# A two-helix minibinder on a barrel-like domain

The starting design is a 64-residue minibinder that lays two helices across the strands of its target, an allene oxide cyclase barrel-like domain-containing protein from Streptomycetaceae.

Target sequence: MSGDANTEISFNGLKEISHIEMHLPESGKEGPGTTVTFYCELLDADGRQIGKTVEGFGQVYLDPADKRVKELVTATDELADGSIFWTGVIDIESIIKGEPQIARAFGTSGRYRGKVGTRSLTIVGREDATTTVFTTEISLTD

Starting design: MRIELPTDPNTSDEELLEILYDAIQSFYLQFYRKGLAGDPEVFEELKRLIEEFDAVVDRIEARR

Folding the sequences together gives this model.
């Protein structure tokens, strides 16, 4: 037995500085139909950049099941020792109130390859019209 | 525009997750880069793939 039946990897309390570009629907209004592209800097608790988020994409929609505004998201975190893909559904009405949103995570290269888990987002605030800051937790296991 | 997922019962969840990852990435590159973002059929397919991804991760985690 190796002693690591589940080799856990955790990043706690990361700061995510998200740079967001919106592509509005034909109506010209934010909301359902809006798509976004984004990229982020990922900083540790000391403010040191440990990685970045690339190929960020989101699409806002009105969920007919509960009439809530939600966003499909996908992106990849690139870190020094590998990459982590994450995807999920963000409840927009919840995230703006500060409720953590949980995406599913999948390690795609390096140290993280083949591990699965979660990648969370909790809003801290908006720095300007195109920049939003989150705290982020990442948890992966075998 | 539907991406076929394997139905072979011998396909492992780990293998299926790799396939779903590739499909979601390919979907983003093909459709967003080609100006198809916002197309309802494209949206529904992406949503389906993400929902399947979530379900596969659930199965993997349930076996731990």
């Amino acid at each position: 037995m190796s002693g690591d039946a589940n080799t856990e990897i955790s990043f706690n309390g990361l700061k995510e500085i998200s740079h967001i570009e919106m592509h509005l629907p034909e109506s010209g209004k934010e909301g359902p139909g809006t798509t976004v592209t984004f990229y982020c800097e990922l900083l540790d608790a000391d403010g040191r950049q440990i990685g970045k988020t690339v190929e960020g994409f989101g699409q806002v929609y009105l969920d007919p099941a509960d009439k809530r505004v939600k966003e499909l998201v996908t992106a990849t975190d690139e870190l020094a020792d590998g990459s982590i893909f994450w995807t999920g559904v963000i409840d927009i009405e919840s995230i703006i109130k500060g409720e953590p949103q949980i995406a599913r995570a999948f390690g795609t290269s390096g140290r993280y390859r083949g591990k699965v888990g979660t990648r969370s987002l909790t809003i801290v605030g908006r720095e300007d019209a195109t920049t939003t800051v989150f705290t982020t937790e990442i948890s992966l296991t075998d | 525009m539907r991406i076929e997922l394997p139905t072979d019962p011998n396909t492992s969840d780990e293998e299926l997750l790799e396939i779903l990852y590739d499909a979601i990435q390919s979907f983003y590159l093909q459709f967003y880069r080609k100006g198809l973002a916002g197309d309802p059929e494209v949206f529904e397919e992406l949503k389906r793939l993400i929902e399947e991804f979530d379900a596969v991760v659930d199965r993997i985690e349930a076996r731990r």

Helix 1 rests on the target's Phe57, Phe85 and Phe106. Helix 2 runs from the target's Gln59, Tyr61 and Leu72 to its Arg104, which pairs with binder Asp54, Asp58 and Glu61. All structures and binding effects here are computed estimates that only experiments could confirm.

Each variant is built on and compared with the working design, the best so far, and its changes are kept only where stated. Residues belong to the binder unless assigned to the target.

## The tail and the start of helix 2

Problem: What do Glu18→Val and Arg64→Gln do?

Solution: Predicted affinity is essentially unchanged. Val18 still touches target Phe106. At the tail, Gln64 keeps a hydrogen bond to the backbone of target Asp142 but gives up arginine's bonds to target Thr141.

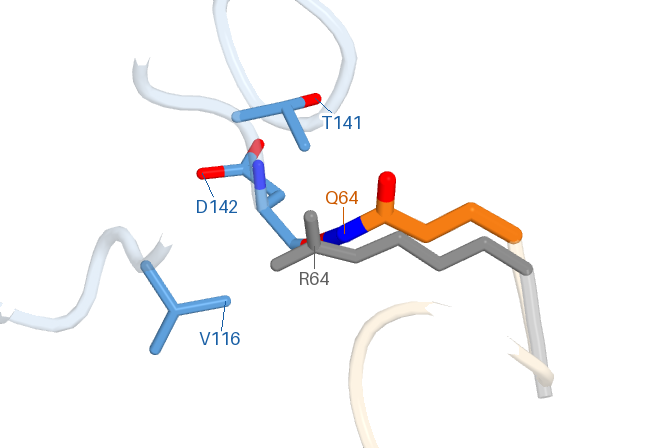
Arg64→Gln near target Thr141 and Asp142, with the old side chain gray, the new one orange and target residues blue. Only one of the repeated predictions is pictured each time, with dashes for its possible hydrogen bonds; a bond that most other predictions lack is treated as absent in the text.

Problem: How does a variant with Leu17→Arg, Phe43→Arg and Glu61→Ala fare?

Solution: It ranks far worse, and no reliable pose emerges. Two hydrophobic contact residues become charged and a partner of target Arg104 disappears, so any of the three could be responsible.

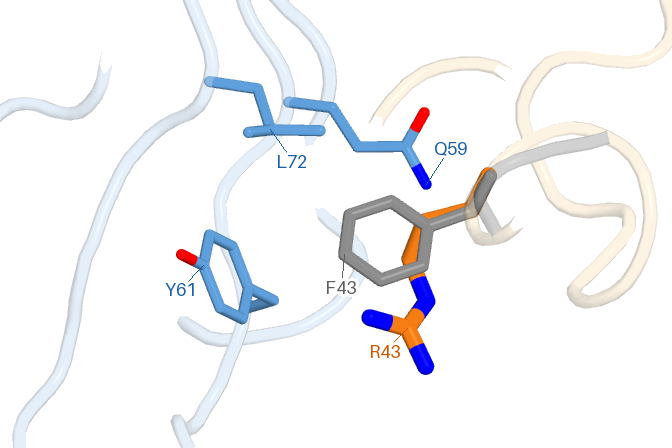
Phe43→Arg, overlaid on the earlier pose, beside target Gln59, Tyr61 and Leu72.

Problem: What happens with Phe43→Ile alone?

Solution: Predicted affinity increases, and this becomes the working design. Isoleucine keeps the contacts with target Gln59 and Tyr61 but no longer reaches target Leu72. Tyr28 gains a hydrogen bond to that leucine's backbone, and Lys47 a salt bridge to target Asp63. The smaller side chain may let its neighbors settle closer.

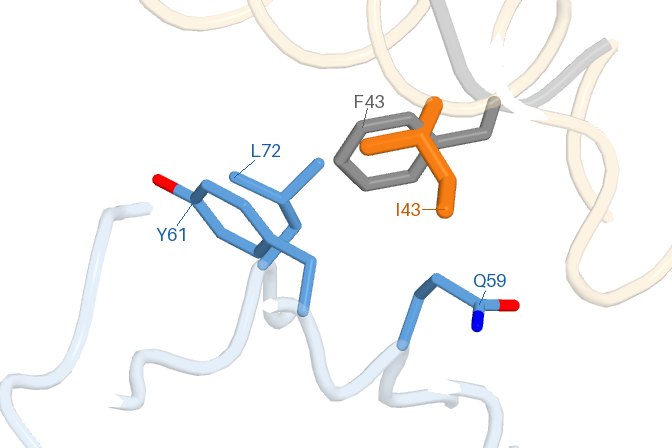
Phe43→Ile beside target Gln59, Tyr61 and Leu72.

## Helix 1, the loop and the central strands

Problem: What follows from Leu17→Val, Leu29→His and Ala37→Leu?

Solution: The variant outperforms in silico, and all three changes are kept. Val17 stays on target Phe106. His29 hydrogen-bonds to target Glu55 and touches target Phe57, where leucine made no steady contact. In the loop, Leu37 extends alanine's reach from target Thr35 to Gln59. The broader interface plausibly helps, though no change is tested alone.

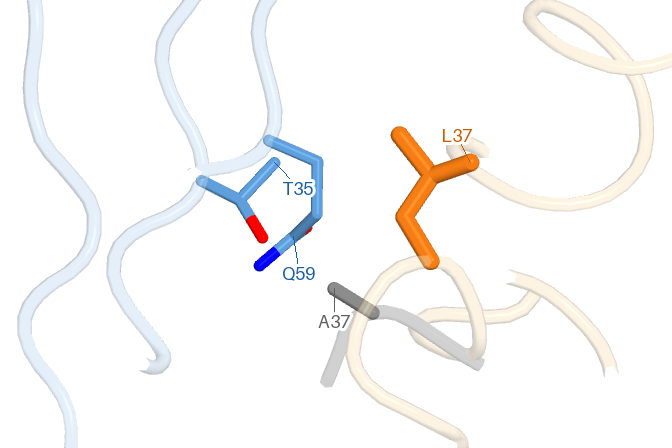
Ala37→Leu with target Thr35 and Gln59.

Problem: How do Ile24→Trp and Val57→Phe affect the design?

Solution: Predicted affinity decreases sharply. Trp24 adds contacts with target Phe57 and Thr74, and the ring at binder position 57 reaches target Phe106. However, Tyr28, His29 and Tyr32 all lose packing, suggesting that the added bulk displaces helix 1.

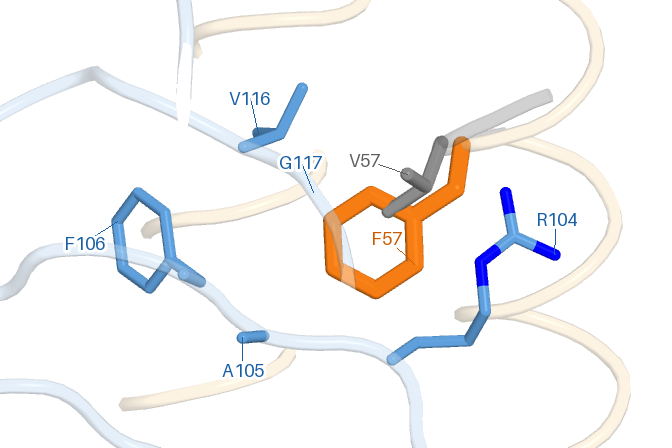
Val57→Phe among target Arg104, Phe106 and Val116.

Problem: Where do Glu18→Lys, Ile43→Lys and Arg64→Gly leave the ranking?

Solution: The variant ranks far worse. Both lysines keep their predecessors' partners, but Gly64 lets go of the target and Leu37 loses target Gln59. Charge in a hydrophobic position and a detached tail are both possible causes.

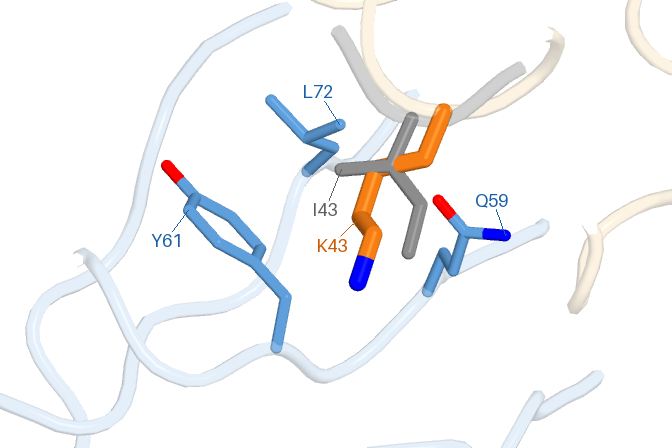
Ile43→Lys beside target Gln59, Tyr61 and Leu72.

Problem: What is the effect of Ile24→Lys with Asp58→Ser?

Solution: This pair underperforms badly in silico. Lys24 forms a salt bridge with target Glu55, but puts a charge near target Phe85, while His29 and Tyr32 slip off target Phe57. Ser58 cannot replace the salt bridge to target Arg104. The new ion pair apparently does not cover these losses.

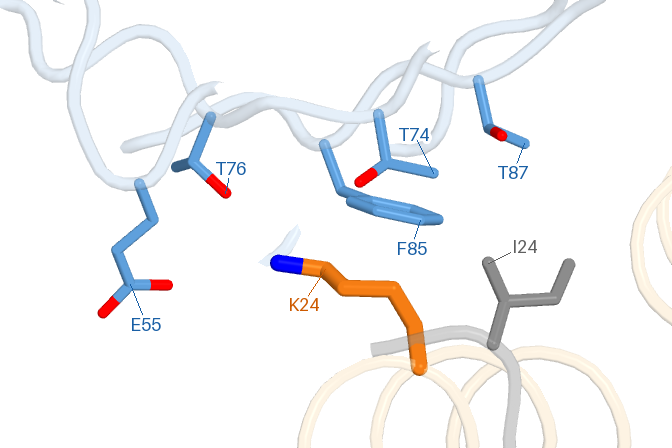
Ile24→Lys near target Glu55, Thr74 and Phe85.

Problem: What comes of Tyr32→Glu, Leu46→Arg and Asp54→Glu?

Solution: The ranking holds about level. Glu32 abandons tyrosine's packing on target Thr35, Thr37 and Phe57. Arg46, replacing a leucine that rested on target Leu72, hydrogen-bonds to that residue's backbone and to target Gln59 and Thr74. Glu54 keeps its salt bridge and adds a bond to the backbone of target Val89. Gains and losses may cancel.

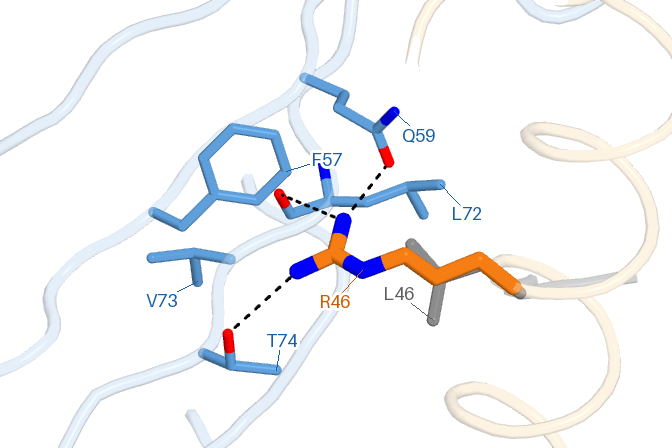
Leu46→Arg among target Phe57, Gln59, Leu72 and Thr74.

## Along helix 2

Problem: How do Tyr21→Phe, Ile43→Val and Glu61→Lys compare?

Solution: Predicted affinity barely moves. Phe21 retains the packing on target Phe85, Phe106 and Thr108, so the hydroxyl seems dispensable. Val43 touches only target Tyr61, and positions 54 and 61 both lose their salt bridges to target Arg104. The contacts do not explain why this costs so little.

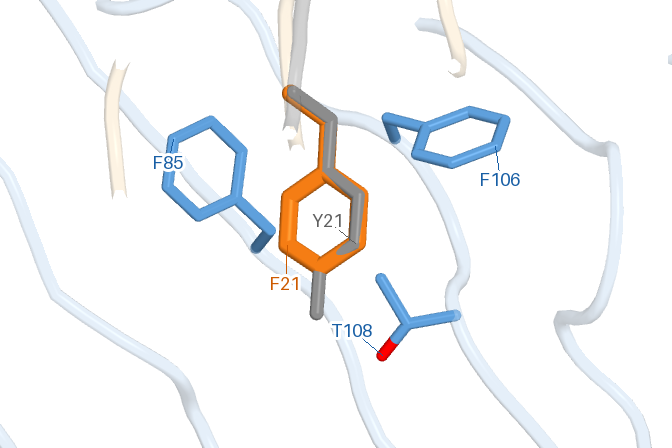
Tyr21→Phe against target Phe85, Phe106 and Thr108.

Problem: Does Ile60→Met make a difference?

Solution: The variant ranks about the same. Methionine covers target Val116 as isoleucine does. Arg64 loses its bonds to the target's terminal backbone, while the Gly38 backbone gains one to target Gln59.

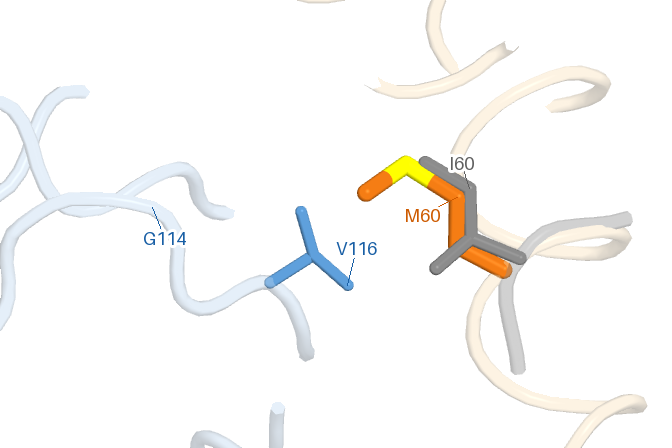
Ile60→Met near target Gly114 and Val116.

Problem: What do Ile43→Trp and Glu61→Arg bring?

Solution: Predicted affinity decreases. Trp43 finds no new partners, and Tyr28, His29 and Tyr32 lose packing, which hints at crowding. Arg61 also replaces a salt bridge with a like charge near target Arg104.

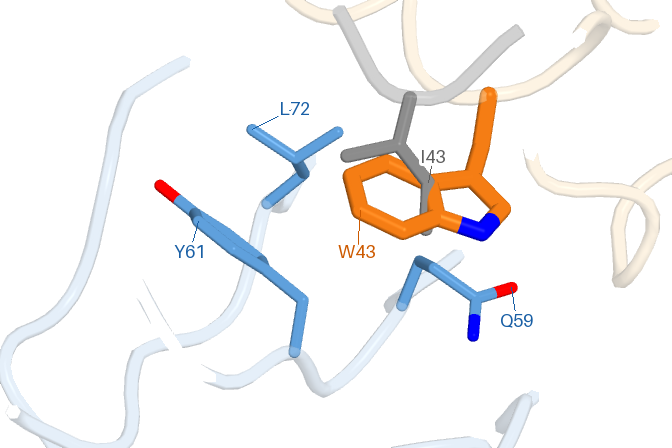
Ile43→Trp beside target Gln59, Tyr61 and Leu72.

Problem: What does Ile43→Phe do in this background?

Solution: It ranks worse. The ring regains target Leu72, but Tyr28 loses target Thr74 and His29 loses target Phe57. Tested alone in both directions, isoleucine comes out ahead, probably because it leaves helix 1 room to pack.

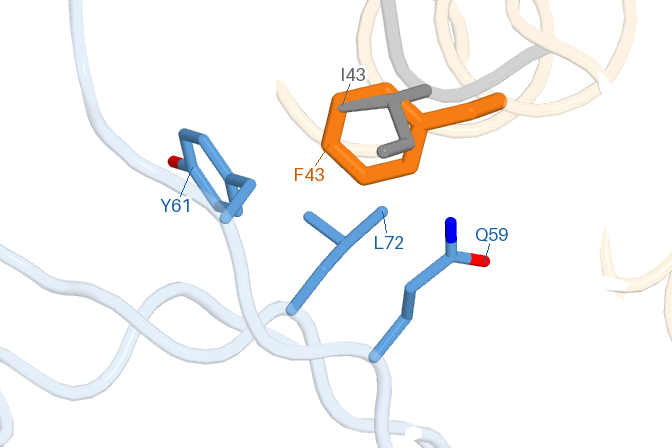
Ile43→Phe beside target Gln59, Tyr61 and Leu72.

## The polar edge and the center of helix 1

Problem: How does the design respond to Asp8→Thr and Tyr28→Phe?

Solution: Predicted affinity increases, making this the working design. Position 8 has no steady target contact before or after. Phe28 gives up tyrosine's hydrogen bonds to the backbone of target Leu72 and Val73, but now packs against both, along with target Phe57 and Thr74. Ile24 also reaches target Thr87. A purely nonpolar ring may fit more snugly, although Thr8 could contribute indirectly.

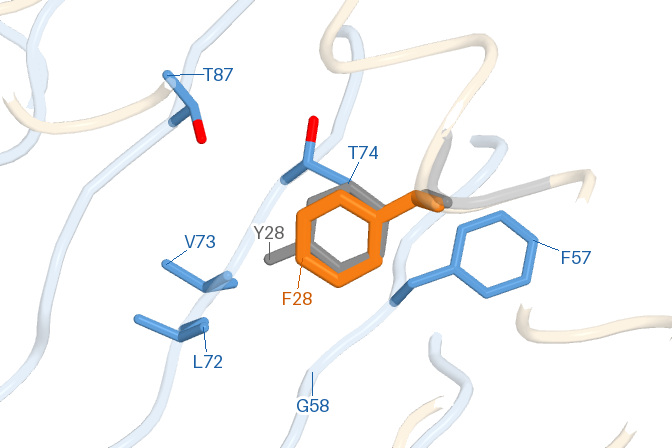
Tyr28→Phe among target Phe57, Leu72, Val73 and Thr74.

Problem: What results from Gln25→Arg, Glu45→Val and Asp54→Ile?

Solution: The variant performs comparably in silico. Arg25 turns a marginal position into a salt bridge with target Glu55, while Ile54 loses the one to target Arg104 but still packs there. Position 45 remains off the interface. One ion pair may offset the other.

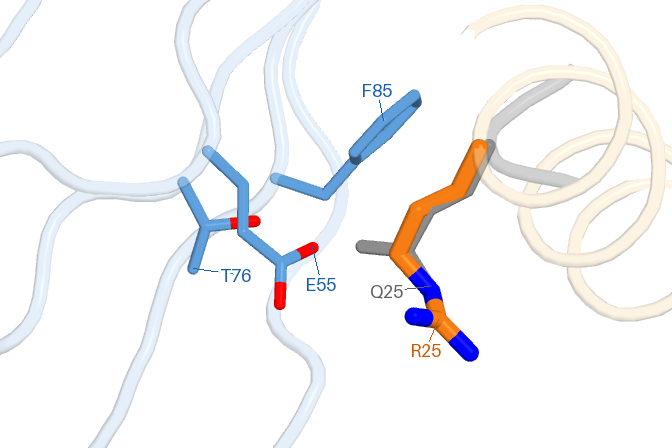
Gln25→Arg near target Glu55, Thr76 and Phe85.

Problem: How do Tyr32→His and Glu61→Leu fare together?

Solution: There is no clear shift in rank. The smaller His32 keeps target Thr37 and Phe57 but loses target Thr35. Leu61 exchanges its salt bridge for packing on target Val116 and Gly117, which may compensate.

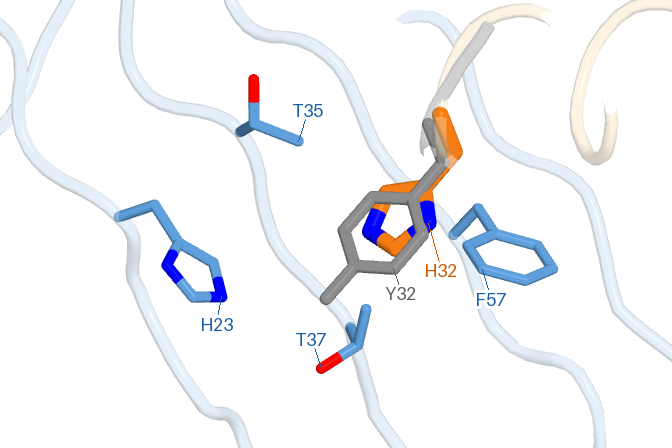
Tyr32→His near target Thr35, Thr37 and Phe57.

Problem: And what of Tyr32→Asp with Glu61→Tyr?

Solution: Predicted affinity decreases steeply. Asp32 touches only target Phe57, and binder Tyr61 leaves target Arg104 for target Thr141. Earlier variants absorb both an acid at 32 and the loss of this salt bridge, so the contacts do not explain the size of the drop.

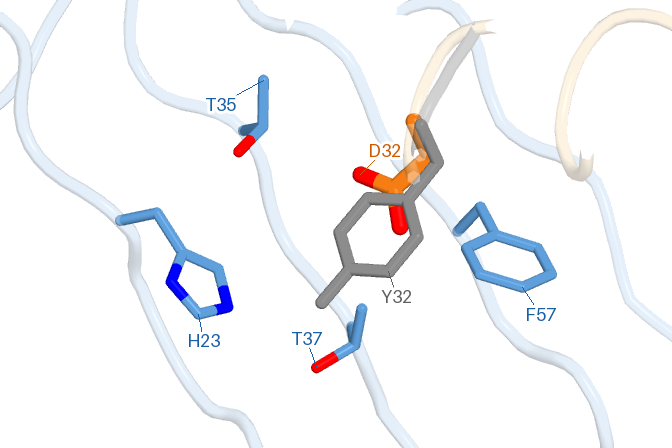
Tyr32→Asp near target Thr35, Thr37 and Phe57.

## Around target Arg104 and the chain ends

Problem: What happens with Leu46→Phe and Glu61→Lys?

Solution: The variant underperforms in silico. Phe46 adds a contact with target Thr74, but Ile24 loses target Thr87 and Phe28 loses target Val73. Lys61 only grazes the surface, and positions 54 and 61 lose their salt bridges. Since an earlier variant tolerates Lys61, suspicion leans toward the ring at 46, without proof.

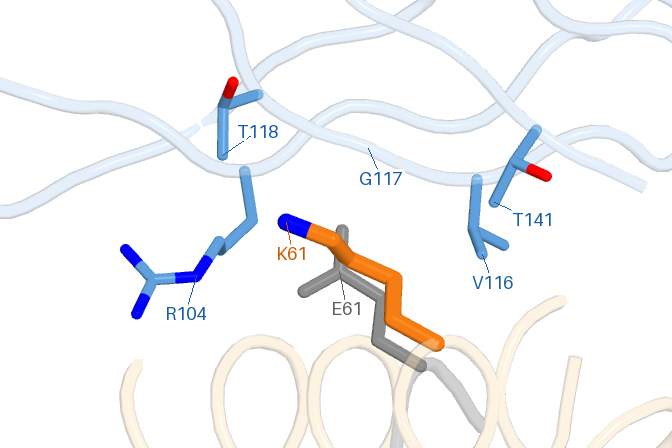
Glu61→Lys near target Arg104, Val116 and Thr141.

Problem: What is the outcome of Leu36→Arg, Asp54→Ile and Glu61→Leu?

Solution: Predicted affinity stays roughly where it is. Position 36 has no steady contact either way. Two salt bridges to target Arg104 give way to nonpolar packing, Ile54 on that arginine and Leu61 on target Val116 and Gly117. The remaining bridge, from Asp58, may suffice.

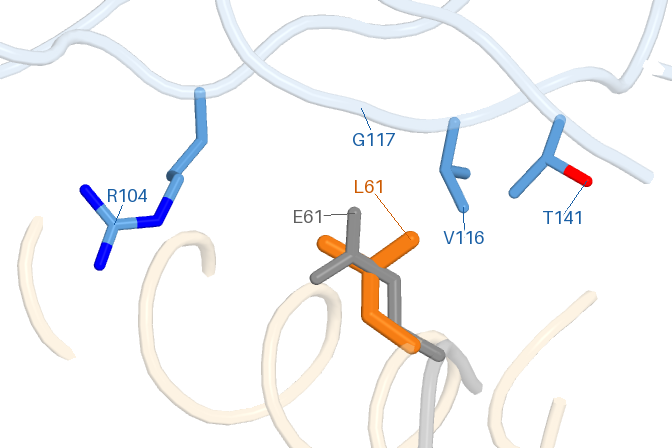
Glu61→Leu near target Arg104, Val116 and Gly117.

Problem: How do Glu18→Leu, Leu37→Ile and Arg64→Lys rank?

Solution: They rank worse. Leu18 stays on target Phe106, but Ile37 loses target Gln59, perhaps because it branches closer to the backbone. Lys64 drops arginine's hydrogen bond to target Thr141. Other variants lose that bond harmlessly, which points tentatively to the loop.

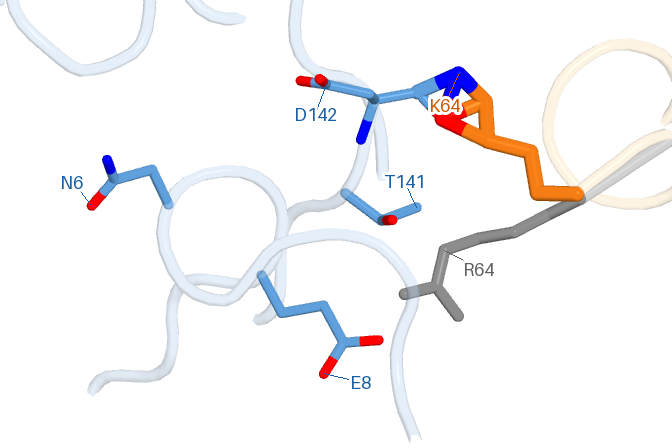
Arg64→Lys near target Thr141 and Asp142.

## The whole interface

The best design carries Asp8→Thr, Leu17→Val, Tyr28→Phe, Leu29→His, Ala37→Leu and Phe43→Ile. It ranks far better than the start, with a confidently predicted interface.

Final design: MRIELPTTPNTSDEELVEILYDAIQSFFHQFYRKGLLGDPEVIEELKRLIEEFDAVVDRIEARR

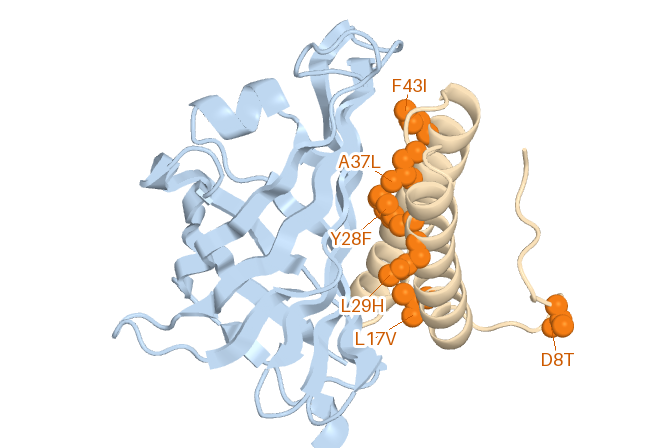
The final complex, with the target pale blue, the binder pale orange and changed side chains as orange spheres.

The predictions favor a closely fitted hydrophobic center. Aromatic rings at 21 and 53, with Val17 and Ile24, cover target Phe85 and Phe106, while Phe28, Leu46 and Ile50 gather around target Leu72. Position 43 favors a compact aliphatic side chain, the one improvement isolated by single changes.

At the edges, the favored design uses His29 against target Glu55, Leu37 against target Gln59, and Lys47 against target Asp63. Acids face target Arg104, though 54 and 61 also accept aliphatic residues, and Asp58 is replaced only in a much poorer variant.

The combined changes counsel against large rings at 24, 43, 46 and 57, and against positive charge at 17, 24 and 43. Above all, the predictions disfavor adding one contact at the expense of helix 1's packing across the strands.